User: How does this nanobody sit on its target, a rhodanese from Ligilactobacillus salivarius?

Target: MFFTNFFSKTPTITTDKLAELLAKKTPITVLDVRTPPEFHTAHLPNVRNYPLVQIDSYSNSKKNRIYLISQSGKRSEEAAKILRNKGYKAINVKGGLDSWTGKLEHDK

Starting nanobody: QLQLVESGGGLVQAGGSLRLSCTASGSTSVMGWFRQGPGKEREFVAVIFISTGLTYYVDSVKGRFTISRDNAKNTLYLQMNSLKSEDTAVYYCAAQDSSDPDYTYWGKGTRVTVSS

Predicted starting complex, target first:
């Protein structure tokens, strides 16, 4: 077994638990790693679109958890592996928006 | 089950070059190379993310090794230039498929011997 962030198990959170965190007033960082057209069509309120193809350029504090979401959880898994290798506390949202049962915003 | 078959290992003189191949039997989300030298633990060498094409290397091989992929052939490559005796190892292909991103599949390995 090799111990690198690229092939190690990625920490996850469920969409139900994410919804609980978003309902609290304490701010959390959520990055939607889908493409901008996907994001503009429908997305979580108050989350940032940071497409997977750009994830290597992400720069912010490493002290706070970062939650990553995509449509099914697959692209956000890749993003989480990349950010964890850079030392971020990255957590994948298991099941992604496909598992989301709350409200979504629609741009334009 | 994802299956990985490595090839291209052999005996090469220091300063020489070698190209390793790994053919995957199915879809992959991330692929990489690891190596295990005599009496050593298996260590990370290089990784490529299939969707983005991003690559990462262990410091000791940067500038000498290049990981790449031929999507049409579903084949991973490791081009190894300026080989050194410390590169002597069994090289293993590793991959994760998109259906189980936490489970890693391994090939049986291909031996590389670098002689002076």
């Amino acid at each position: 077994m090799f111990f690198t962030n690229f092939f190690s198990k990625t920490p996850t959170i469920t969409t139900d638990k994410l919804a609980e965190l978003l309902a609290k007033k304490t701010p959390i960082t959520v990055l939607d790693v889908r493409t901008p057209p996907e994001f503009h069509t429908a997305h979580l309120p108050n989350v940032r679109n940071y497409p997977l193809v750009q994830i290597d350029s992400y720069s912010n504090s490493k002290k706070n958890r970062i939650y990553l979401i995509s449509q099914s959880g697959k692209r956000s898994e890749e993003a989480a592996k990349i950010l964890r290798n850079k030392g971020y506390k990255a957590i994948n949202v298991k099941g992604g928006l496909d598992s989301w049962t709350g409200k979504l915003e629609h741009d334009k | 089950q994802l299956q990985l078959v490595e090839s291209g290992g052999g005996l090469v003189q220091a300063g020489g070059s070698l190209r390793l191949s790994c053919t995957a039997s199915g879809s992959t989300s991330v692929m990489g190379w690891f190596r295990q030298g005599p009496g050593k633990e298996r260590e990370f060498v290089a990784v490529i993310f299939i969707s983005t094409g991003l690559t990462y290397y262990v410091d000791s091989v940067k500038g000498r090794f290049t990981i790449s992929r031929d999507n049409a052939k579903n084949t991973l490559y490791l081009q190894m230039n300026s080989l050194k005796s410390e590169d002597t190892a069994v090289y293993y292909c590793a991959a994760q498929d998109s259906s189980d991103p936490d489970y890693t599949y391994w090939g049986k390995g291909t031996r590389v011997t670098v002689s002076s």

Model: It gathers hydrophobic side chains around target Phe6 and Phe7, both in a loop. Its Phe49 reaches between that loop and a target helix, where its Ser51 and Thr52 hydrogen-bond to target Glu78. All structures and changes in binding here are computed, not measured. Numbering runs sequentially along each chain, with no antibody scheme.

User: What do the nanobody swaps p.Phe49Arg, p.Thr52Ile and p.Gln96Lys do together?

Model: Phe49 touches target Phe6, Glu78, Lys81 and Ile82; Thr52 meets target Leu52 and Glu78; Gln96 hydrogen-bonds to target Lys81 and the Phe7 backbone. Predicted affinity decreases sharply. No reliable pose emerges, and no single swap can be blamed.

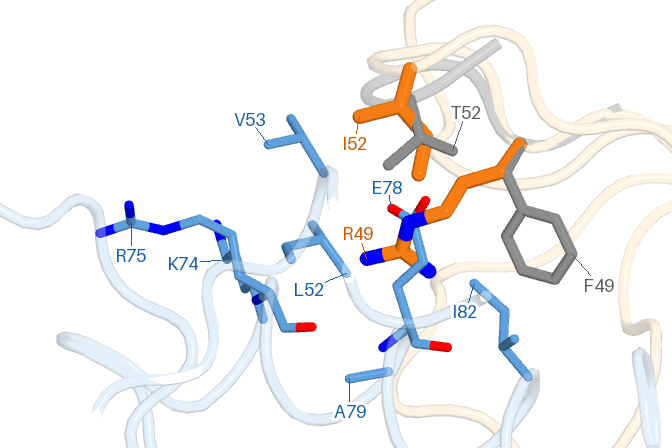
Swaps p.Phe49Arg and p.Thr52Ile are overlaid on the earlier pose near target Glu78 and Ile82, with old side chains gray, new ones orange and target residues blue. Only one of the repeated predictions is pictured each time, with dashes for its possible hydrogen bonds; some don't hold up in repeat predictions, and the text doesn't count them.

User: What about p.Ile50Leu?

Model: Ile50 has no lasting contact with the target. Computed binding goes down steeply, and the nanobody's placement becomes uncertain. The contacts don't explain this.

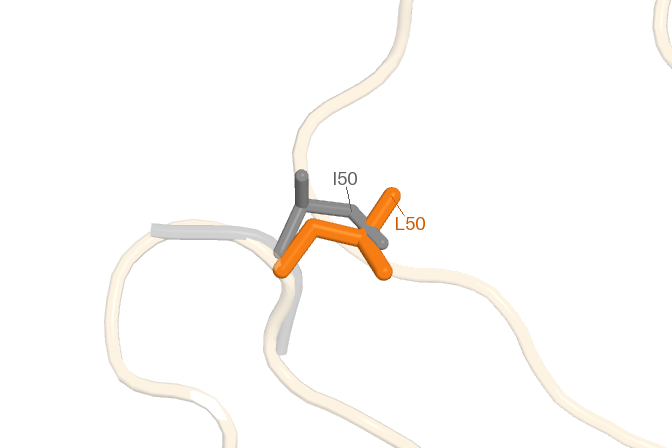
Swap p.Ile50Leu is overlaid on the earlier pose, with no target residue nearby.

User: And p.Val30Leu?

Model: Val30 rests against target Phe7. The swap is predicted to strengthen binding, making this the best design so far. Leu30 also touches target Phe6 and Lys81, probably thanks to its longer reach.

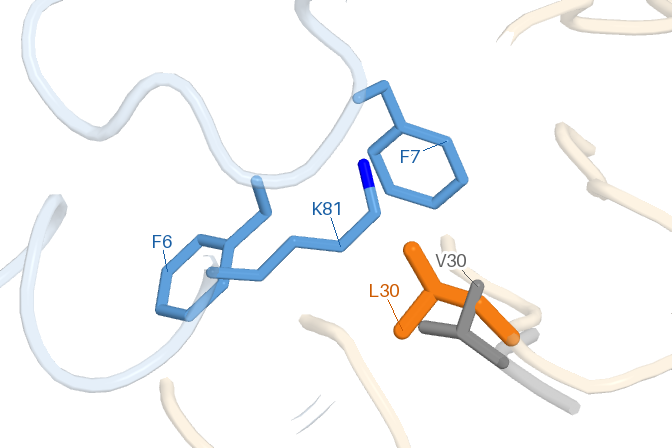
Swap p.Val30Leu appears with target Phe6, Phe7 and Lys81.

User: Keeping Leu30, what about p.Tyr56Gln, p.Ala94Leu and p.Asp102Arg?

Model: Tyr56 touches target Phe6 and Ile82 and hydrogen-bonds to target Asp56; Ala94 meets target Phe7, and Asp102 target Lys9. This design is expected to be a much weaker binder. It lacks a dependable pose, so lost aromatic packing or crowding around target Phe7 are only guesses.

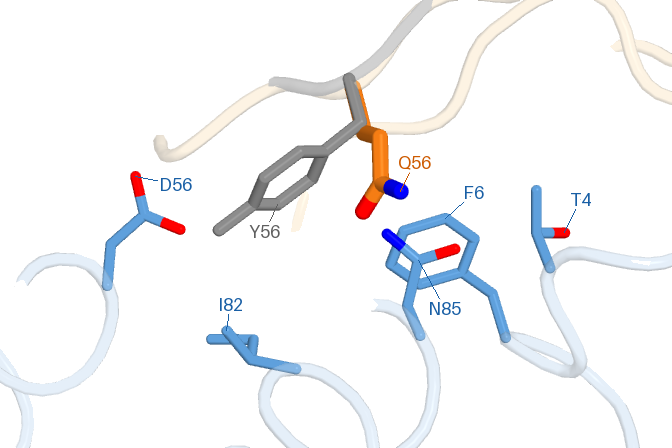
Swap p.Tyr56Gln is overlaid on the earlier pose near target Phe6, Asp56 and Ile82.

User: How does p.Ile50Leu fare with Leu30 present?

Model: Ile50 still makes no sustained target contact. Here the swap is predicted to be harmless but no improvement, so Ile50 stays. Leu50 doesn't engage the target either, leaving the contrast with its earlier result unexplained.

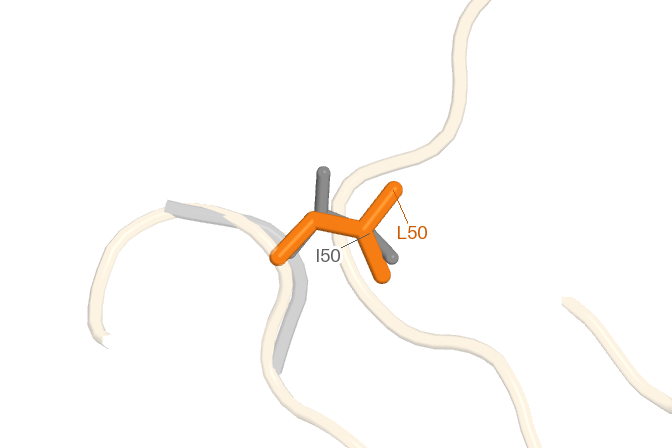
Swap p.Ile50Leu is shown with no target residue close enough to draw.

User: What happens with p.Gly32Pro and p.Ser51His?

Model: Gly32 grazes target Phe7, and Ser51 hydrogen-bonds to target Glu78. The pair is predicted to be very harmful. No trustworthy pose results; proline may distort the backbone, or histidine may not fit where serine does.

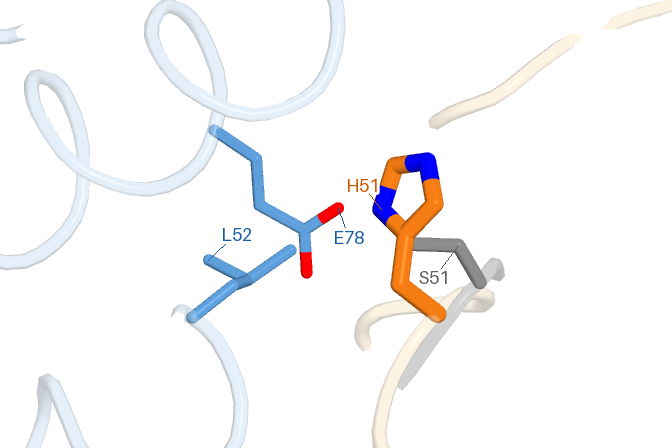
Swap p.Ser51His is overlaid on the earlier pose beside target Leu52 and Glu78.

User: And p.Gln96Leu?

Model: Gln96 lies against target Phe7, hydrogen-bonding to its backbone and to target Lys81. Predicted affinity is about unchanged, and Gln96 stays. Leu96 keeps the packing without the hydrogen bonds, while nanobody Leu30 loses target Lys81. Those bonds therefore seem dispensable here.

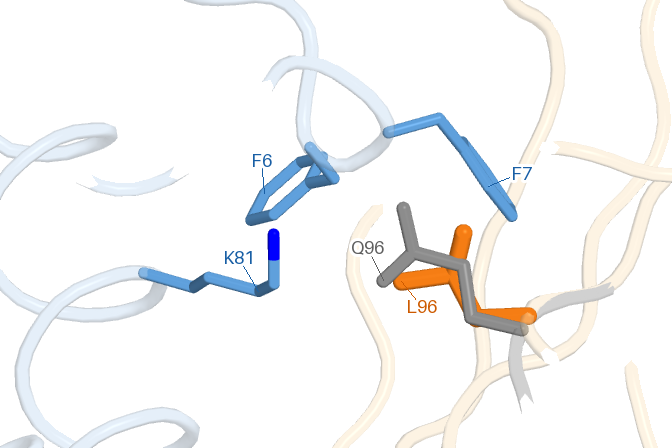
Swap p.Gln96Leu appears with target Phe6, Phe7 and Lys81.

User: What about p.Leu54Lys with p.Pro101Thr?

Model: Leu54 only brushes target Ile82, and Pro101 touches target Glu77. Computed binding goes up, and both swaps join the best design so far. Lys54 forms a salt bridge with target Asp56 and hydrogen-bonds to the target's Val53 backbone, while Thr101 adds a hydrogen bond to target Glu77. Either pairing with an acidic residue could account for the gain.

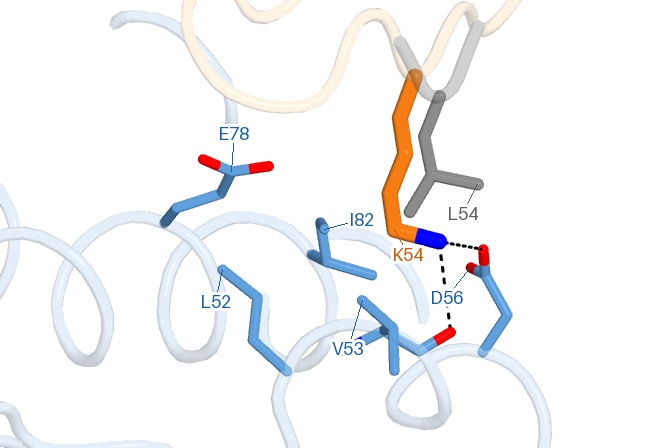
Swap p.Leu54Lys is shown near target Val53, Asp56 and Ile82.

User: From there, what do p.Leu30Asp, p.Ile50Leu and p.Tyr103Ala do?

Model: Leu30 touches target Phe6, Phe7 and Lys81; Ile50 and Tyr103 have no steady target partners. Predicted affinity decreases greatly. Asp30 forms a salt bridge with target Lys81 but sits near the like-charged target Glu78. Nanobody Lys54 loses its backbone hydrogen bond, and Ala94 its contact with target Phe7. Lost packing may contribute, though no swap is isolated.

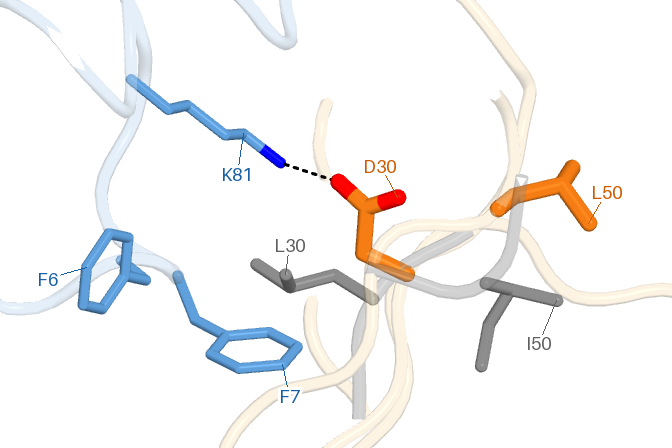
Swaps p.Leu30Asp and p.Ile50Leu appear with target Phe6, Phe7 and Lys81.

User: How about p.Leu30Ile, p.Lys54Gly and p.Gln96Phe?

Model: Leu30 and Gln96 both engage target Phe7 and Lys81, while Lys54 holds target Val53 and Asp56. The combination is predicted to weaken binding. Ile30 misses target Phe6, Gly54 merely skims target Glu78, and Phe96 meets target Phe7 and Ser8. The nanobody shifts and its Phe49 leaves target Ile82, so the cost may be spread across the interface.

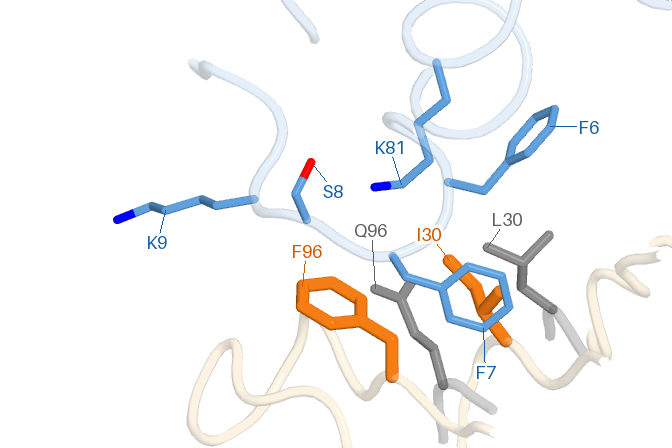
Swaps p.Gln96Phe and p.Leu30Ile are shown with target Phe6, Phe7, Ser8 and Lys81.

User: And p.Tyr56Met, p.Gln96Tyr and p.Ser98Glu?

Model: Tyr56 contacts target Phe6, Asp56 and Ile82; Gln96 bonds to target Phe7 and Lys81; Ser98 just reaches target Lys74. Computed binding goes far down. Met56 touches target Phe6, Ile82 and Asn85 but loses the hydrogen bond to target Asp56. Tyr96 hydrogen-bonds to target Glu77, while Glu98 meets target Lys74 and brings negative charge near that same glutamate. Repulsion and the loss of Tyr56 are both plausible causes.

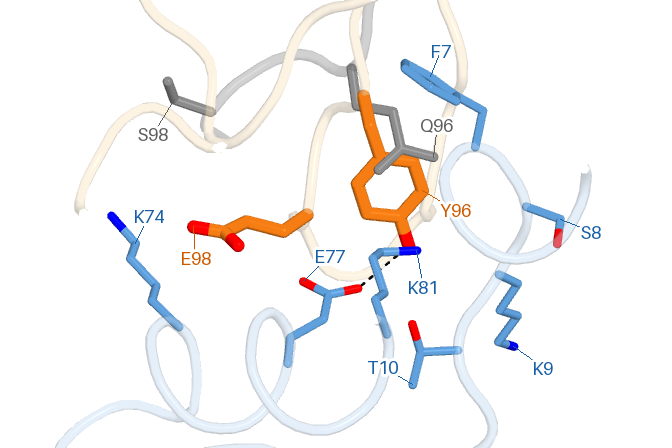
Swaps p.Gln96Tyr and p.Ser98Glu appear near target Phe7, Lys74, Glu77 and Lys81.

User: What does p.Leu30Asp do alone?

Model: Leu30 nestles against target Phe6, Phe7 and Lys81. The swap is predicted to be very harmful, with no convincing pose. In this design, at least, a charge seems a poor substitute for that packing.

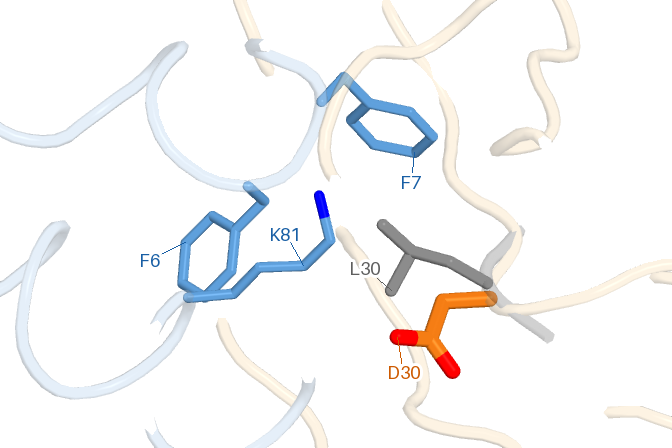
Swap p.Leu30Asp is overlaid on the earlier pose beside target Phe6, Phe7 and Lys81.

User: And p.Phe49Asn?

Model: Phe49 spans target Phe6, Glu78, Lys81 and Ile82. Predicted affinity decreases steeply, and the pose is unresolved. A small polar side chain probably cannot replace the ring's broad surface.

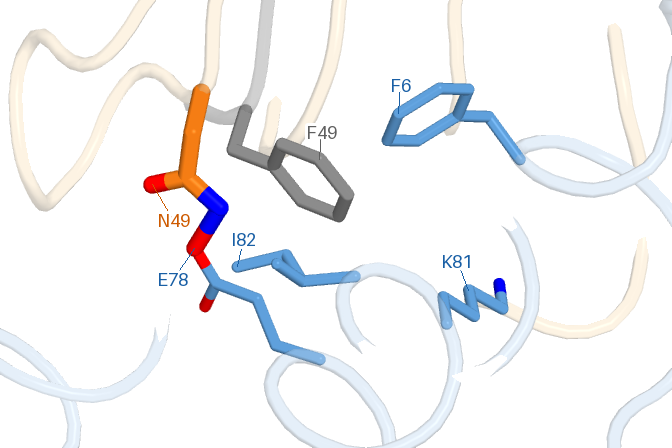
Swap p.Phe49Asn is shown with target Phe6, Glu78, Lys81 and Ile82.

User: What about p.Leu30Asp, p.Lys54Leu and p.Tyr103Ala?

Model: Leu30 touches target Phe6, Phe7 and Lys81; Lys54 bonds to target Val53 and Asp56; Tyr103 has no regular target contact. Predicted affinity increases, and this becomes the best design so far. Asp30 touches target Phe7, still near target Glu78, and Leu54 meets target Leu52. Nanobody Phe34 gains target Phe6, and Tyr56 moves its hydrogen bond from target Asp56 to Asn85, though some other contacts go. Repacking may help, but the contacts don't fully explain why Asp30 is tolerated here.

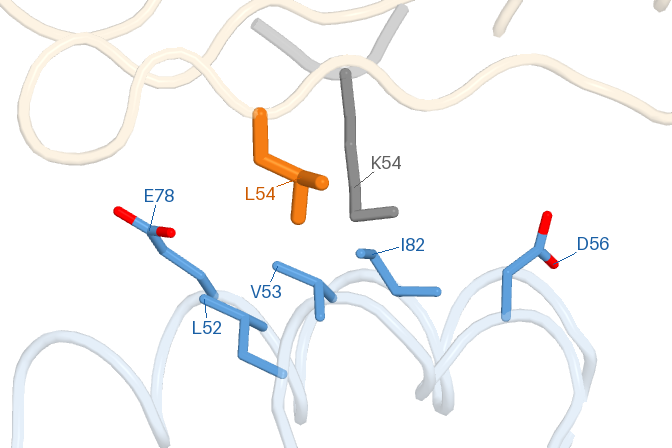
Swap p.Lys54Leu appears with target Leu52, Val53 and Asp56.

User: With those three kept, how does p.Phe49Ile fare?

Model: Phe49 now touches target Phe6, Glu78 and Ile82. This design is expected to be a far weaker binder and cannot be placed reliably. Hydrophobicity alone seems insufficient, suggesting that the ring's size and shape matter.

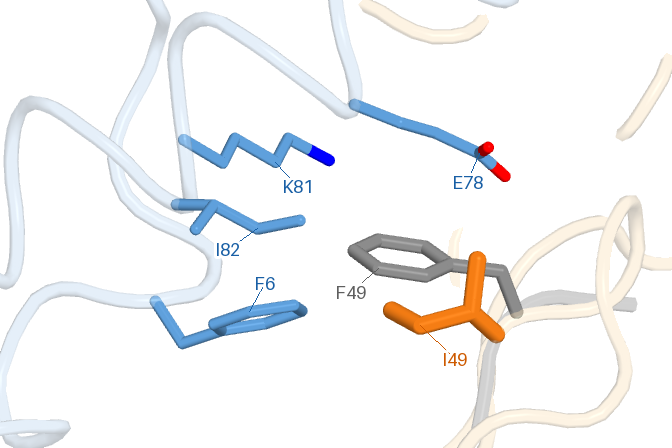
Swap p.Phe49Ile is shown among target Phe6, Glu78, Lys81 and Ile82.

User: And p.Asp30Leu with p.Thr52Ile?

Model: Asp30 touches target Phe7, and Thr52 hydrogen-bonds to target Glu78. Computed binding goes down. The pose moves, with Leu30 regaining target Phe6 and Lys81 and Ile52 meeting target Leu52 and Val53. Losing threonine's hydroxyl may outweigh the added packing, but the two effects aren't separated.

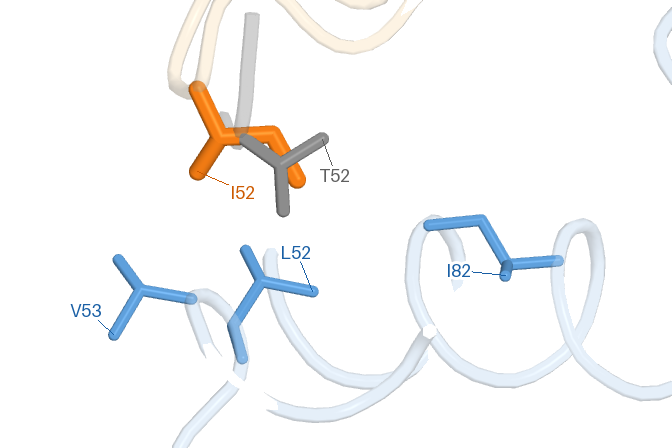
Swap p.Thr52Ile appears near target Leu52, Val53 and Ile82, with the old nanobody overlaid on the new pose.

User: Which design is best overall?

Model: The one carrying p.Val30Asp, p.Pro101Thr and p.Tyr103Ala relative to the start, with position 54 back at leucine. It is expected to be a much stronger binder than the starting nanobody, and its interface is predicted with confidence.

Its sequence: QLQLVESGGGLVQAGGSLRLSCTASGSTSDMGWFRQGPGKEREFVAVIFISTGLTYYVDSVKGRFTISRDNAKNTLYLQMNSLKSEDTAVYYCAAQDSSDTDATYWGKGTRVTVSS

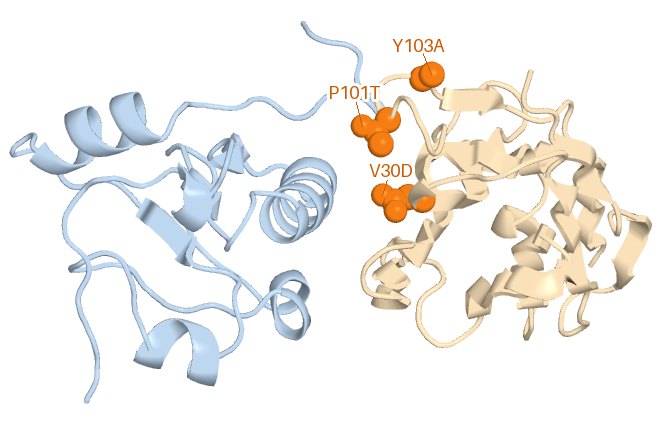
The whole final complex shows the target in pale blue and the nanobody in pale orange, with side chains that differ from the start as orange spheres.

User: What does this target want from a binder?

Model: The predictions favor a hydrophobic cradle for target Phe6 and Phe7, built from nanobody Phe34, Phe44, Val47, Phe49, Tyr56 and Ala94. The clearest need is the aromatic ring at 49, where neither asparagine nor isoleucine substitutes. They also favor small hydroxyl side chains at nanobody 51 and 52, facing target Glu78, and tyrosine at 56, although that evidence comes from combined swaps.

Other nanobody positions are more flexible. Position 96 accepts glutamine or leucine against target Phe7, and 54 can offer lysine to target Asp56 or leucine to target Leu52. At 30, leucine is predicted to be helpful over valine, while aspartate is favored only alongside Leu54 and Ala103. The predictions argue against removing the Phe49 ring, stripping target Glu78 of its hydrogen-bond partners, or assuming that a swap behaves alike in every design.